Biochemist: The target is a winged helix-turn-helix transcriptional regulator from Hyphomonadaceae: MNDENAALSFAALGHSSRVAILRLLVQAGDDGLSVTEMRDHLNMPATTFGHHLKAMAEAGLVTQARQGRSLISRADYGALQGLIGFLMEDCCRGVLTSRLEPELETS

The starting binder is a nanobody: QVQLVESGGGLVQAEGSLRLSCLVSGDVSNYPLLGWYRQAPGKQREFVARITGKGSTMYADSVRGRFTISKDNSKKTLYLQMGSLQPEDTAVYYCRLLWGRQYWGQGTQVTVSS

The two are predicted to dock like this:
Amino acid sequence: MNDENAALSFAALGHSSRVAILRLLVQAGDDGLSVTEMRDHLNMPATTFGHHLKAMAEAGLVTQARQGRSLISRADYGALQGLIGFLMEDCCRGVLTSRLEPELETS
Amino acid sequence: QVQLVESGGGLVQAEGSLRLSCLVSGDVSNYPLLGWYRQAPGKQREFVARITGKGSTMYADSVRGRFTISKDNSKKTLYLQMGSLQPEDTAVYYCRLLWGRQYWGQGTQVTVSS
Repeated sequence: MNDENAALSFAALGHSSRVAILRLLVQAGDDGLSVTEMRDHLNMPATTFGHHLKAMAEAGLVTQARQGRSLISRADYGALQGLIGFLMEDCCRGVLTSRLEPELETS
Repeated sequence: QVQLVESGGGLVQAEGSLRLSCLVSGDVSNYPLLGWYRQAPGKQREFVARITGKGSTMYADSVRGRFTISKDNSKKTLYLQMGSLQPEDTAVYYCRLLWGRQYWGQGTQVTVSS
């Protein structure tokens, strides 16, 4: 991970629809979701959804695999952890408070 | 607040049928993603079936053709009709709602005897 690749990942997330897609996939967990499930839940037109999902997959934020008759999308948790870890590398030198790291984990 | 309450679990013989219900209380928009998950003793919780606000359905391969997910929006109730039950279907069944965050019910036990 370097500054350039991290910038590409953030640029891909610079859209409210893509943030919504990513959050939905994170909440769905390892099972992932089909295209139809995501579109129905987000009430998003097929063309618009397709553009967003393609951009997110090209940025390495989402993976897709066929399972039976459905194409299943999942958040790439390793990519997300790598991105956050890159930004927080060498964090907080000389600044130690209870509010710097404790709320980055899931509940 | 949104709450989910499952009912309809119990003991049933193999090849039997059972219908689970999940009452959704609270103010939920038109496009929630509702589903059933199950957890057998000593195993991870696994996906069973999901239904979108627009009625599209998805099933795990292990239950396709045997289970039917449905909902009744007027009663705010999610259903799982389980047919051709086998001992491998024995688990605690959970209702889940995705709507801005995850919501889970307490679960209902289904036990299938041979």

Where do they meet?

Structural biologist: Structures and outcomes here are computed, not measured, with each effect drawn from comparing predicted interfaces. Numbering runs sequentially along each chain, without an antibody scheme.

The site is acidic. In the binder's CDR2, Arg50 forms a salt bridge with target Glu37, while Thr52, Lys54 and Ser56 surround target Asp40. CDR1 lies against target Leu33, His41 and Asn43, CDR3 meets target Gln27 and Ala28, and framework Phe47 rests on target Asp31. Each step starts from the baseline, the best design so far.

Biochemist: Binder Lys54 touches target Asp40 and hydrogen-bonds to Asn43, while binder Arg96 grazes target Gln27 and Ala28. Does K54T with R96N reduce affinity?

Structural biologist: Yes, it reduces predicted affinity, so the baseline stays. Thr54 hydrogen-bonds to target Asp40, but binder Ser56 stops doing so. The bond from position 54 to target Asn43 goes, and Asn96 makes no lasting contact. Removing two positive charges near an acidic surface may be the cost.

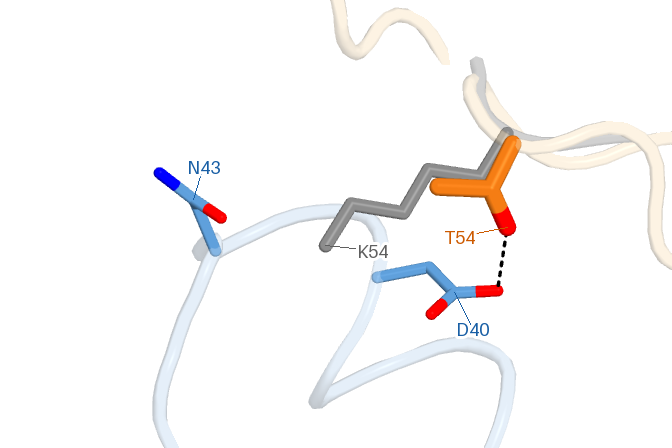
K54T beside target Asp40 and Asn43, with the old side chain gray, the new one orange and target residues blue. Here and below, any dashes link polar atoms that lie close in one sampled model; the text goes by what most predictions agree on, which may be fewer bonds.

Biochemist: Binder Trp99 only brushes target His41. Does W99T, with K54H beside target Asp40 and Asn43, tend to improve or spoil binding?

Structural biologist: It tends to spoil predicted binding badly. The binder has no reliable placement, so there are no contacts to show which mutation is responsible.

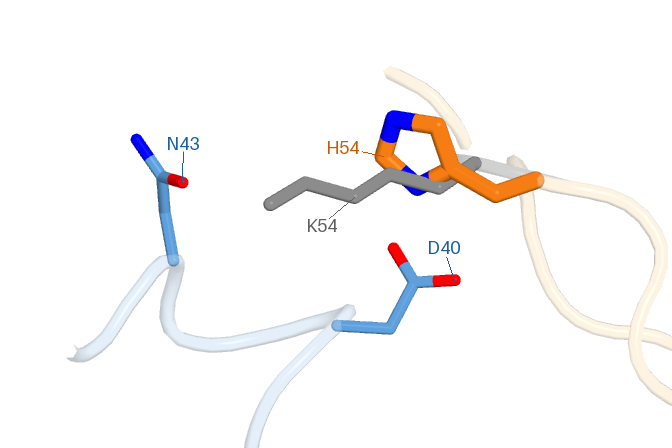
K54H beside target Asp40 and Asn43.

Biochemist: Binder Leu33 touches the target's own Leu33, and binder Thr52 rests against target Glu37 and hydrogen-bonds to Asp40, which binder Lys54 also touches. Describe the effect of L33N, T52V and K54F.

Structural biologist: Predicted affinity falls steeply, and the pose is uncertain. Plausibly the chemistry is mismatched twice over, with a polar side chain facing a leucine and greasy ones facing an aspartate.

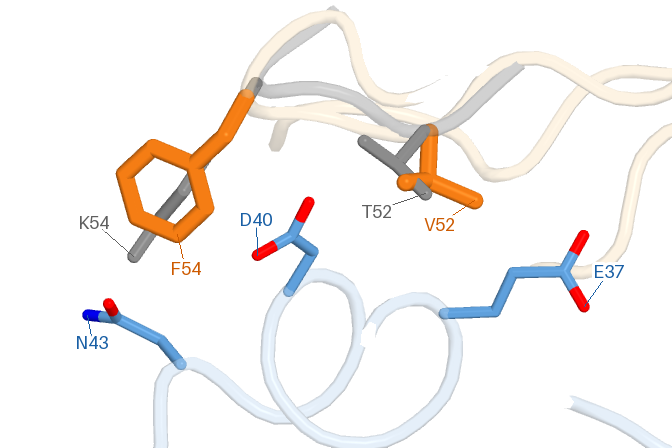
K54F and T52V, laid onto the baseline pose, with target Glu37, Asp40 and Asn43.

Biochemist: Binder Arg101 skims target Gln27, and binder Gln102 bonds to that residue's backbone. With R101T and Q102H, plus T52R beside target Glu37 and Asp40, would the binder hold on more firmly?

Structural biologist: No, far less firmly in the prediction, with no dependable pose. Arginine may be too bulky for Thr52's place despite its suitable charge, but the three effects cannot be separated.

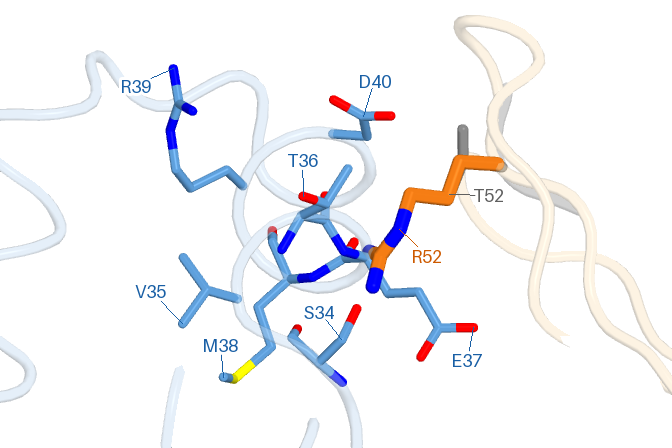
T52R, laid onto the baseline pose, with target Ser34 through Asp40.

Biochemist: Binder Pro32 in CDR1 makes slight contact with target His41. Which way does binding move with P32R?

Structural biologist: Downward: predicted binding deteriorates. No trustworthy pose emerges, though a long, charged side chain may fit poorly there.

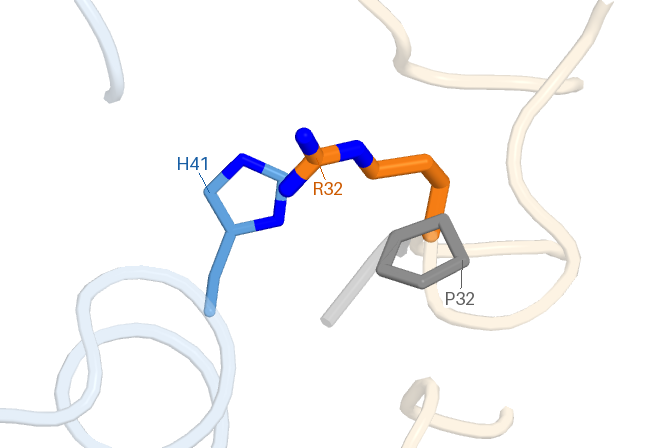
P32R beside target His41.

Biochemist: Trp99 in CDR3 also just reaches target His41. Relative to the baseline, is W99D tighter or looser?

Structural biologist: Tighter, as modelled, and it becomes the baseline. Asp99 still only brushes target His41. The backbone of binder Gly100 gains a hydrogen bond to target Arg23, binder Arg50 settles against target Glu37, and binder Gln102 lets go of target Gln27. The benefit therefore seems indirect, perhaps through how CDR3 sits.

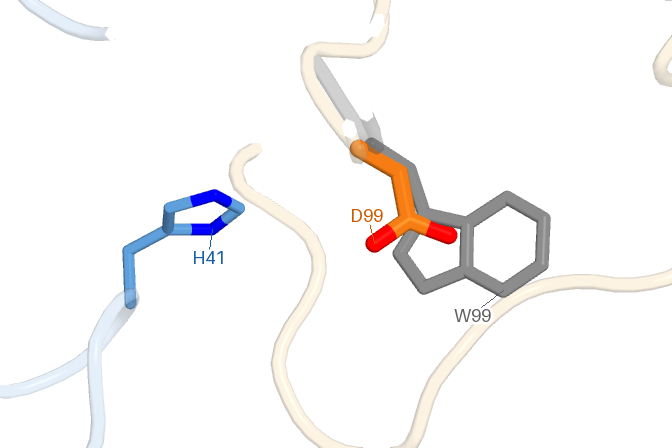
W99D beside target His41.

Biochemist: Binder Leu98 now lies against target Leu24, Gln27 and Ala28, while binder Pro32 grazes target His41. Does P32A with L98I reduce affinity?

Structural biologist: No, it raises predicted affinity, and both mutations carry forward. Ile98 keeps only target Gln27, and binder Arg50 and Met58 lose some packing. However, binder Tyr31 gains a hydrogen bond to target Asn43, and binder Arg96 bonds to the backbone of target Gln27 and touches Ala28. These neighbours may supply the gain.

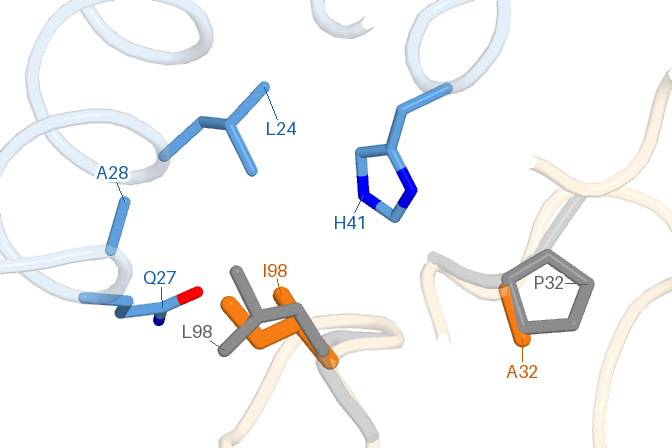
L98I and P32A with target Leu24, Gln27, Ala28 and His41.

Biochemist: Binder Ala32 skims target His41, Lys54 meets target Asp40 and Asn43, and Arg96 bonds to the target backbone at Gln27 and Ala28. Do A32L, K54H and R96M improve or spoil binding?

Structural biologist: They seem to do neither in the prediction, so the baseline stays. The pose shifts: Leu32 nestles against target Leu24, Leu33 and His41, and His54 bonds to the backbone of target Asp40. Met96 loses steady contact, and binder Tyr31 loses its hydrogen bonds. New packing may offset the lost polar contacts.

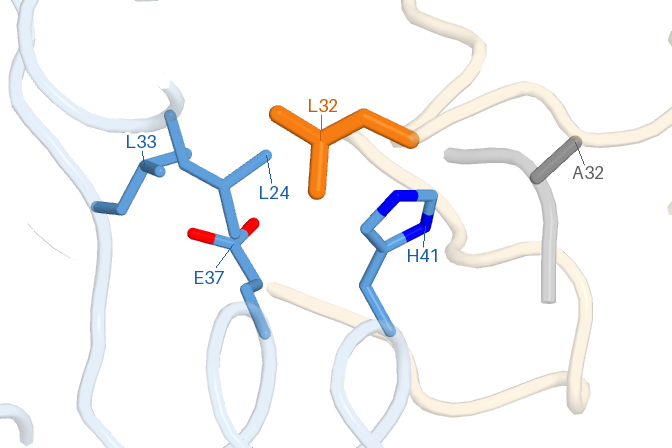
A32L with target Leu24, Leu33, Glu37 and His41.

Biochemist: Binder Ala32 still skims target His41, Gly53 has no lasting contact, and Ile98 touches target Gln27. Describe the effect of A32V, G53H and I98L.

Structural biologist: Predicted affinity rises, giving a new baseline. In a shifted pose, Val32 rests on target His41, and the restored Leu98 covers target Gln27 and Ala28. Binder Leu33, Tyr37 and Met58 gain packing against target Glu37, Asp31 and Ile72 respectively, while binder Tyr31 loses its hold. Better overall seating is a likely reason. His53 has no steady partner, so its role is unexplained.

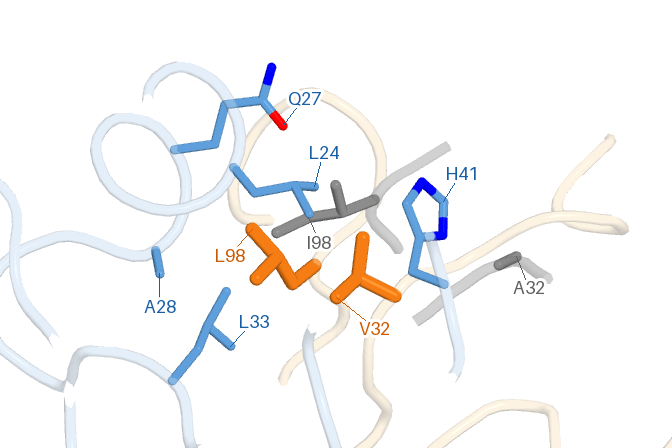
I98L and A32V with target Leu24, Gln27, Ala28, Leu33 and His41.

Biochemist: Binder Val32 touches target His41, binder Leu33 spans target Leu33 and Glu37, and binder His53 is free. Would V32P, L33A and H53G give a firmer hold?

Structural biologist: No, the predicted hold is less firm. Pro32 reaches target Leu24, Leu33 and His41, but Ala33 hardly meets target Glu37, and binder Leu98 leaves target Gln27 and Ala28. Losing the packing of both binder leucines probably outweighs the new backbone bonds to target Gln27.

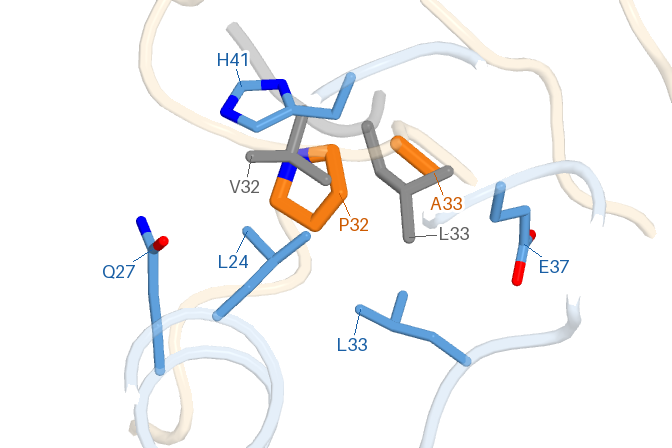
V32P and L33A with target Leu24, Gln27, Leu33, Glu37 and His41.

Biochemist: Binder Ser56 hydrogen-bonds to target Asp40. Which way does binding move with S56E?

Structural biologist: Sharply downward, in the prediction. Glu56 touches target Thr36 but puts a negative charge near Asp40, and binder Thr52 loses its packing there. Replacing a hydrogen-bond donor with a repelling carboxylate is the likely cause.

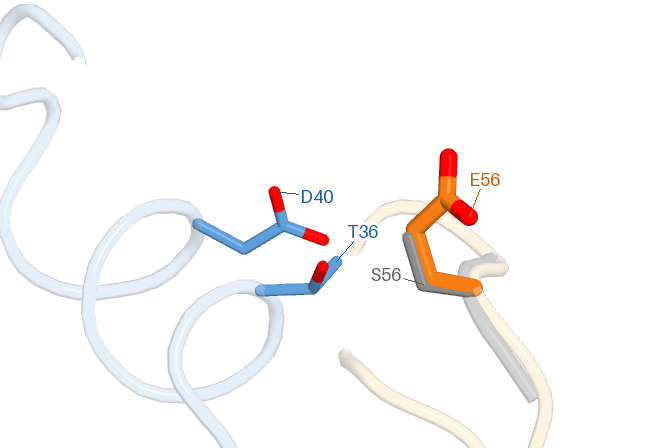
S56E beside target Thr36 and Asp40.

Biochemist: Binder Asn30 grazes target His41, Arg50 bonds to target Glu37 and the Gly32 backbone, and Gln102 now bonds to the target backbone at Gln27 and Ala28. Is the N30M, R50I, Q102S variant tighter or looser?

Structural biologist: It is predicted to be far looser, with no credible placement. Isoleucine can make neither of the arginine's polar contacts, which makes R50I a suspect, though the other mutations may contribute.

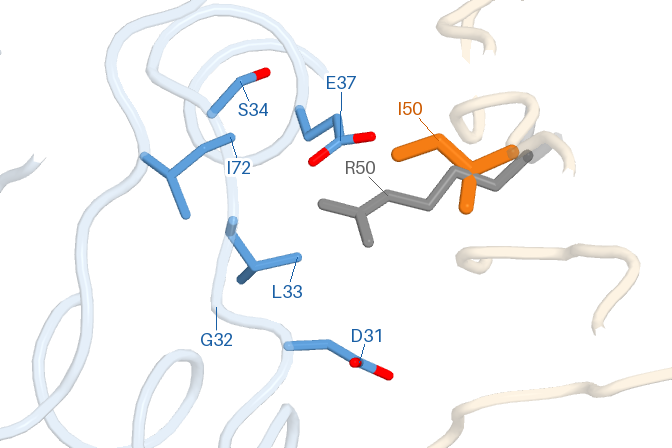
R50I, laid onto the baseline pose, with target Gly32, Leu33 and Glu37.

Biochemist: Binder Val32 touches target His41, Ser56 bonds to target Asp40, and Met58 rests on target Ile72. Do V32F, S56T and M58R reduce affinity?

Structural biologist: Yes, predicted affinity drops greatly, although the new contacts look attractive. Phe32 reaches target Leu24, Leu33 and His41, Thr56 keeps the bond to target Asp40, and Arg58 forms a salt bridge with target Glu37. But binder Leu33 loses its packing, and binder Arg96 its bond to target Ala28. The larger side chains may displace useful neighbours.

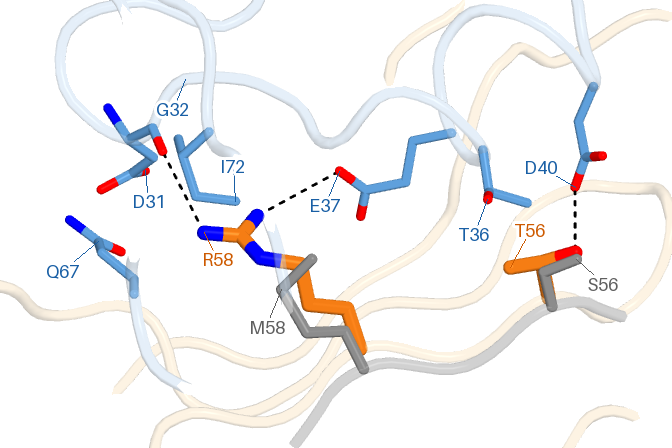
M58R and S56T with target Asp31, Thr36, Glu37, Asp40 and Ile72.

Biochemist: Take binder Val32, on target His41, and binder Leu33, on target Leu33 and Glu37. Does V32I with L33S tend to improve or spoil binding?

Structural biologist: It spoils predicted binding severely. Ile32 adds target Leu24 and Leu33, and Ser33 hydrogen-bonds to target Glu37 but leaves target Leu33. Binder Arg50 and Arg96 lose bonds to the target backbone. As with alanine, serine probably cannot replace the leucine's hydrophobic bulk.

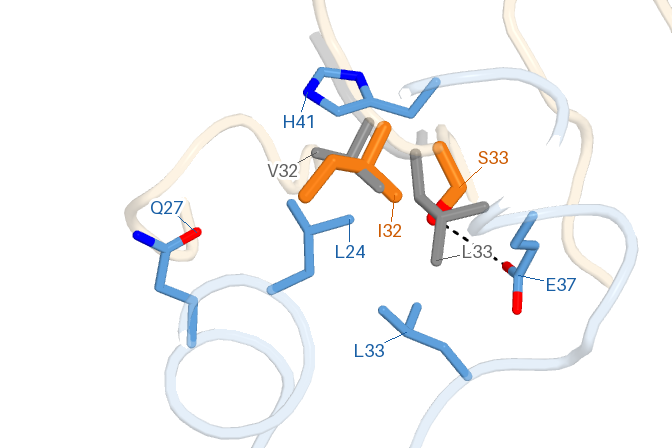
V32I and L33S with target Leu24, Gln27, Leu33, Glu37 and His41.

Biochemist: Binder Tyr31 now only brushes target His41, while binder Ser56 bonds to target Asp40. Describe the effect of Y31V with S56E.

Structural biologist: Predicted affinity falls a long way. Val31 has no steady partner, and Glu56 again touches target Thr36 without bonding to Asp40. Binder Tyr37 also loses a hydrogen bond to target Asp31. Given its effect alone, S56E could account for the fall.

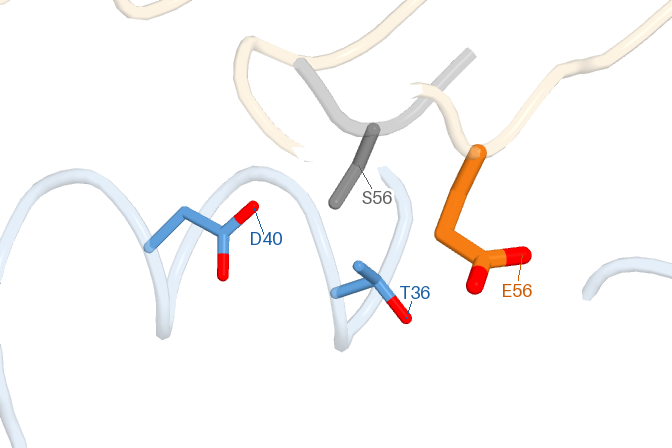
S56E with target Thr36 and Asp40.

Biochemist: Binder Asn30 and Tyr31 both have only glancing contact with target His41. Would N30T with Y31H hold on more firmly?

Structural biologist: No, much less firmly by prediction, and the pose is unreliable. Such light contacts do not explain so large a loss.

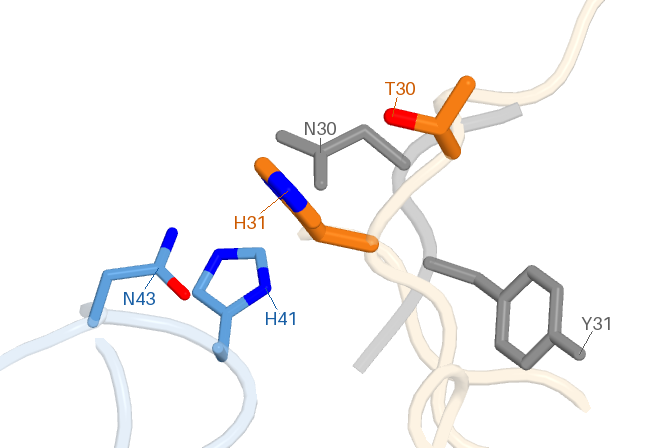
Y31H and N30T, laid onto the baseline pose, with target His41 and Asn43.

Biochemist: Binder Arg50 pairs with target Glu37 and bonds to the backbone of target Gly32. Which way does binding move with R50Y alone?

Structural biologist: Steeply downward, as computed, with no convincing pose. This isolates position 50 and suggests that tyrosine's bulk and hydroxyl cannot stand in for arginine's charge and hydrogen-bonding geometry.

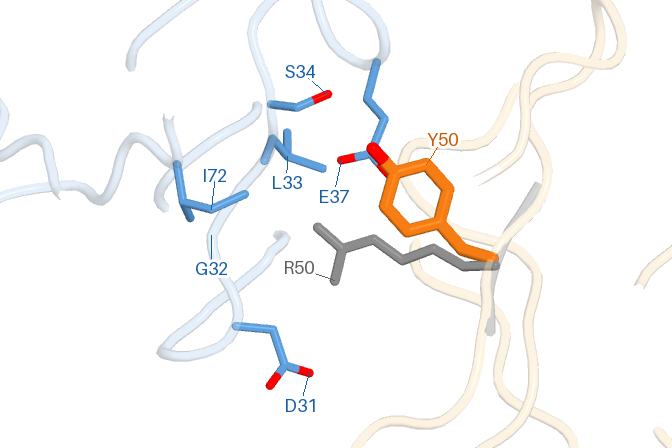
R50Y, laid onto the baseline pose, with target Gly32, Leu33 and Glu37.

Biochemist: Alongside those Arg50 contacts, binder Lys54 meets target Asp40 and Asn43, and binder Gln102 bonds to target Gln27 and Ala28. Is the R50N, K54R, Q102L variant tighter or looser?

Structural biologist: Far looser in the prediction, and its placement is uncertain. Asparagine is short and neutral, and leucine's side chain cannot hydrogen-bond, so two anchors are probably lost even though position 54 stays positive.

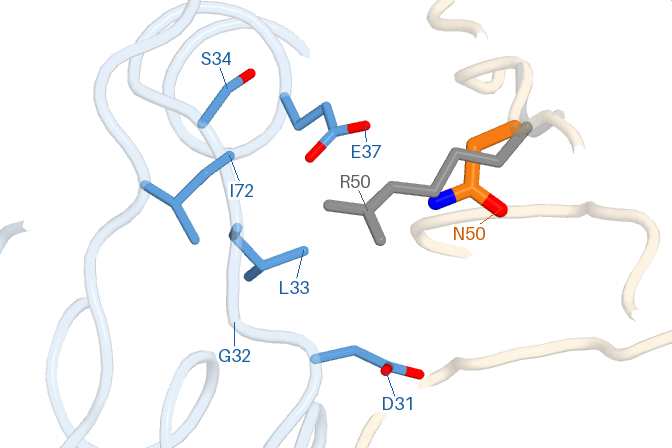
R50N, laid onto the baseline pose, with target Gly32, Leu33 and Glu37.

Biochemist: Binder Asn30 skims target His41, while binder Arg96 forms a salt bridge with target Asp31 and bonds to the Ala28 backbone. Does N30R with R96D reduce affinity?

Structural biologist: Yes, predicted affinity drops heavily, leaving no dependable pose. Asp96 would face target Asp31 with a like charge, a plausible cause, although N30R may share the blame.

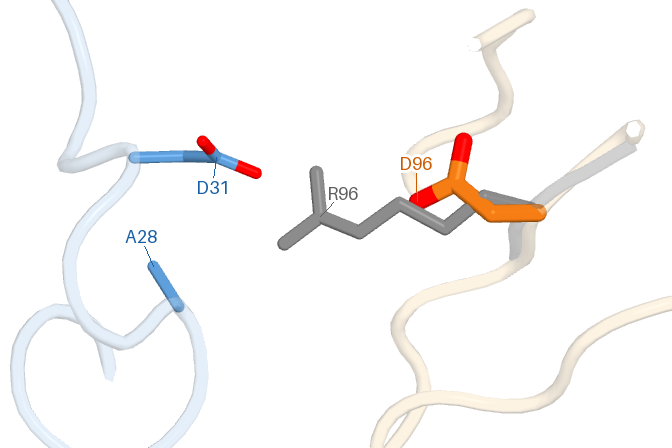
R96D, laid onto the baseline pose, with target Ala28 and Asp31.

Biochemist: Which design comes out best overall?

Structural biologist: The one carrying P32V, G53H and W99D, which has a confidently modelled interface and is predicted to bind far better than the start: QVQLVESGGGLVQAEGSLRLSCLVSGDVSNYVLLGWYRQAPGKQREFVARITHKGSTMYADSVRGRFTISKDNSKKTLYLQMGSLQPEDTAVYYCRLLDGRQYWGQGTQVTVSS

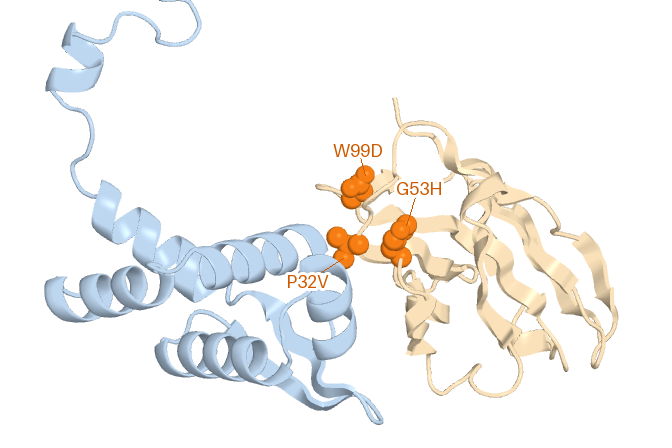
The final complex, with the target pale blue, the binder pale orange and side chains that differ from the start as orange spheres.

Biochemist: What does this target want from a binder?

Structural biologist: The predictions favor positive charges and hydrogen-bond donors facing its acidic residues. Binder Arg50 pairs with target Glu37, binder Arg96 and Tyr37 engage target Asp31, and binder Thr52, Lys54 and Ser56 surround target Asp40. Arg50 and Ser56 have the clearest support, from single mutations.

They also favor moderate hydrophobic packing: binder Val32 on target His41, binder Leu33 on target Leu33 and Glu37, and binder Met58 on target Ile72. Binder Leu98 covers target Gln27 and Ala28, whose backbone takes hydrogen bonds from binder Gln102. At the fringe, binder position 99 does better with aspartate than tryptophan.

In the binder, they argue against acidic side chains facing target Asp40 or, less certainly, Asp31, and against replacing Arg50, shrinking Leu33 or putting arginine at 32. Extra contacts are no promise of better predicted binding when they come at the cost of existing ones.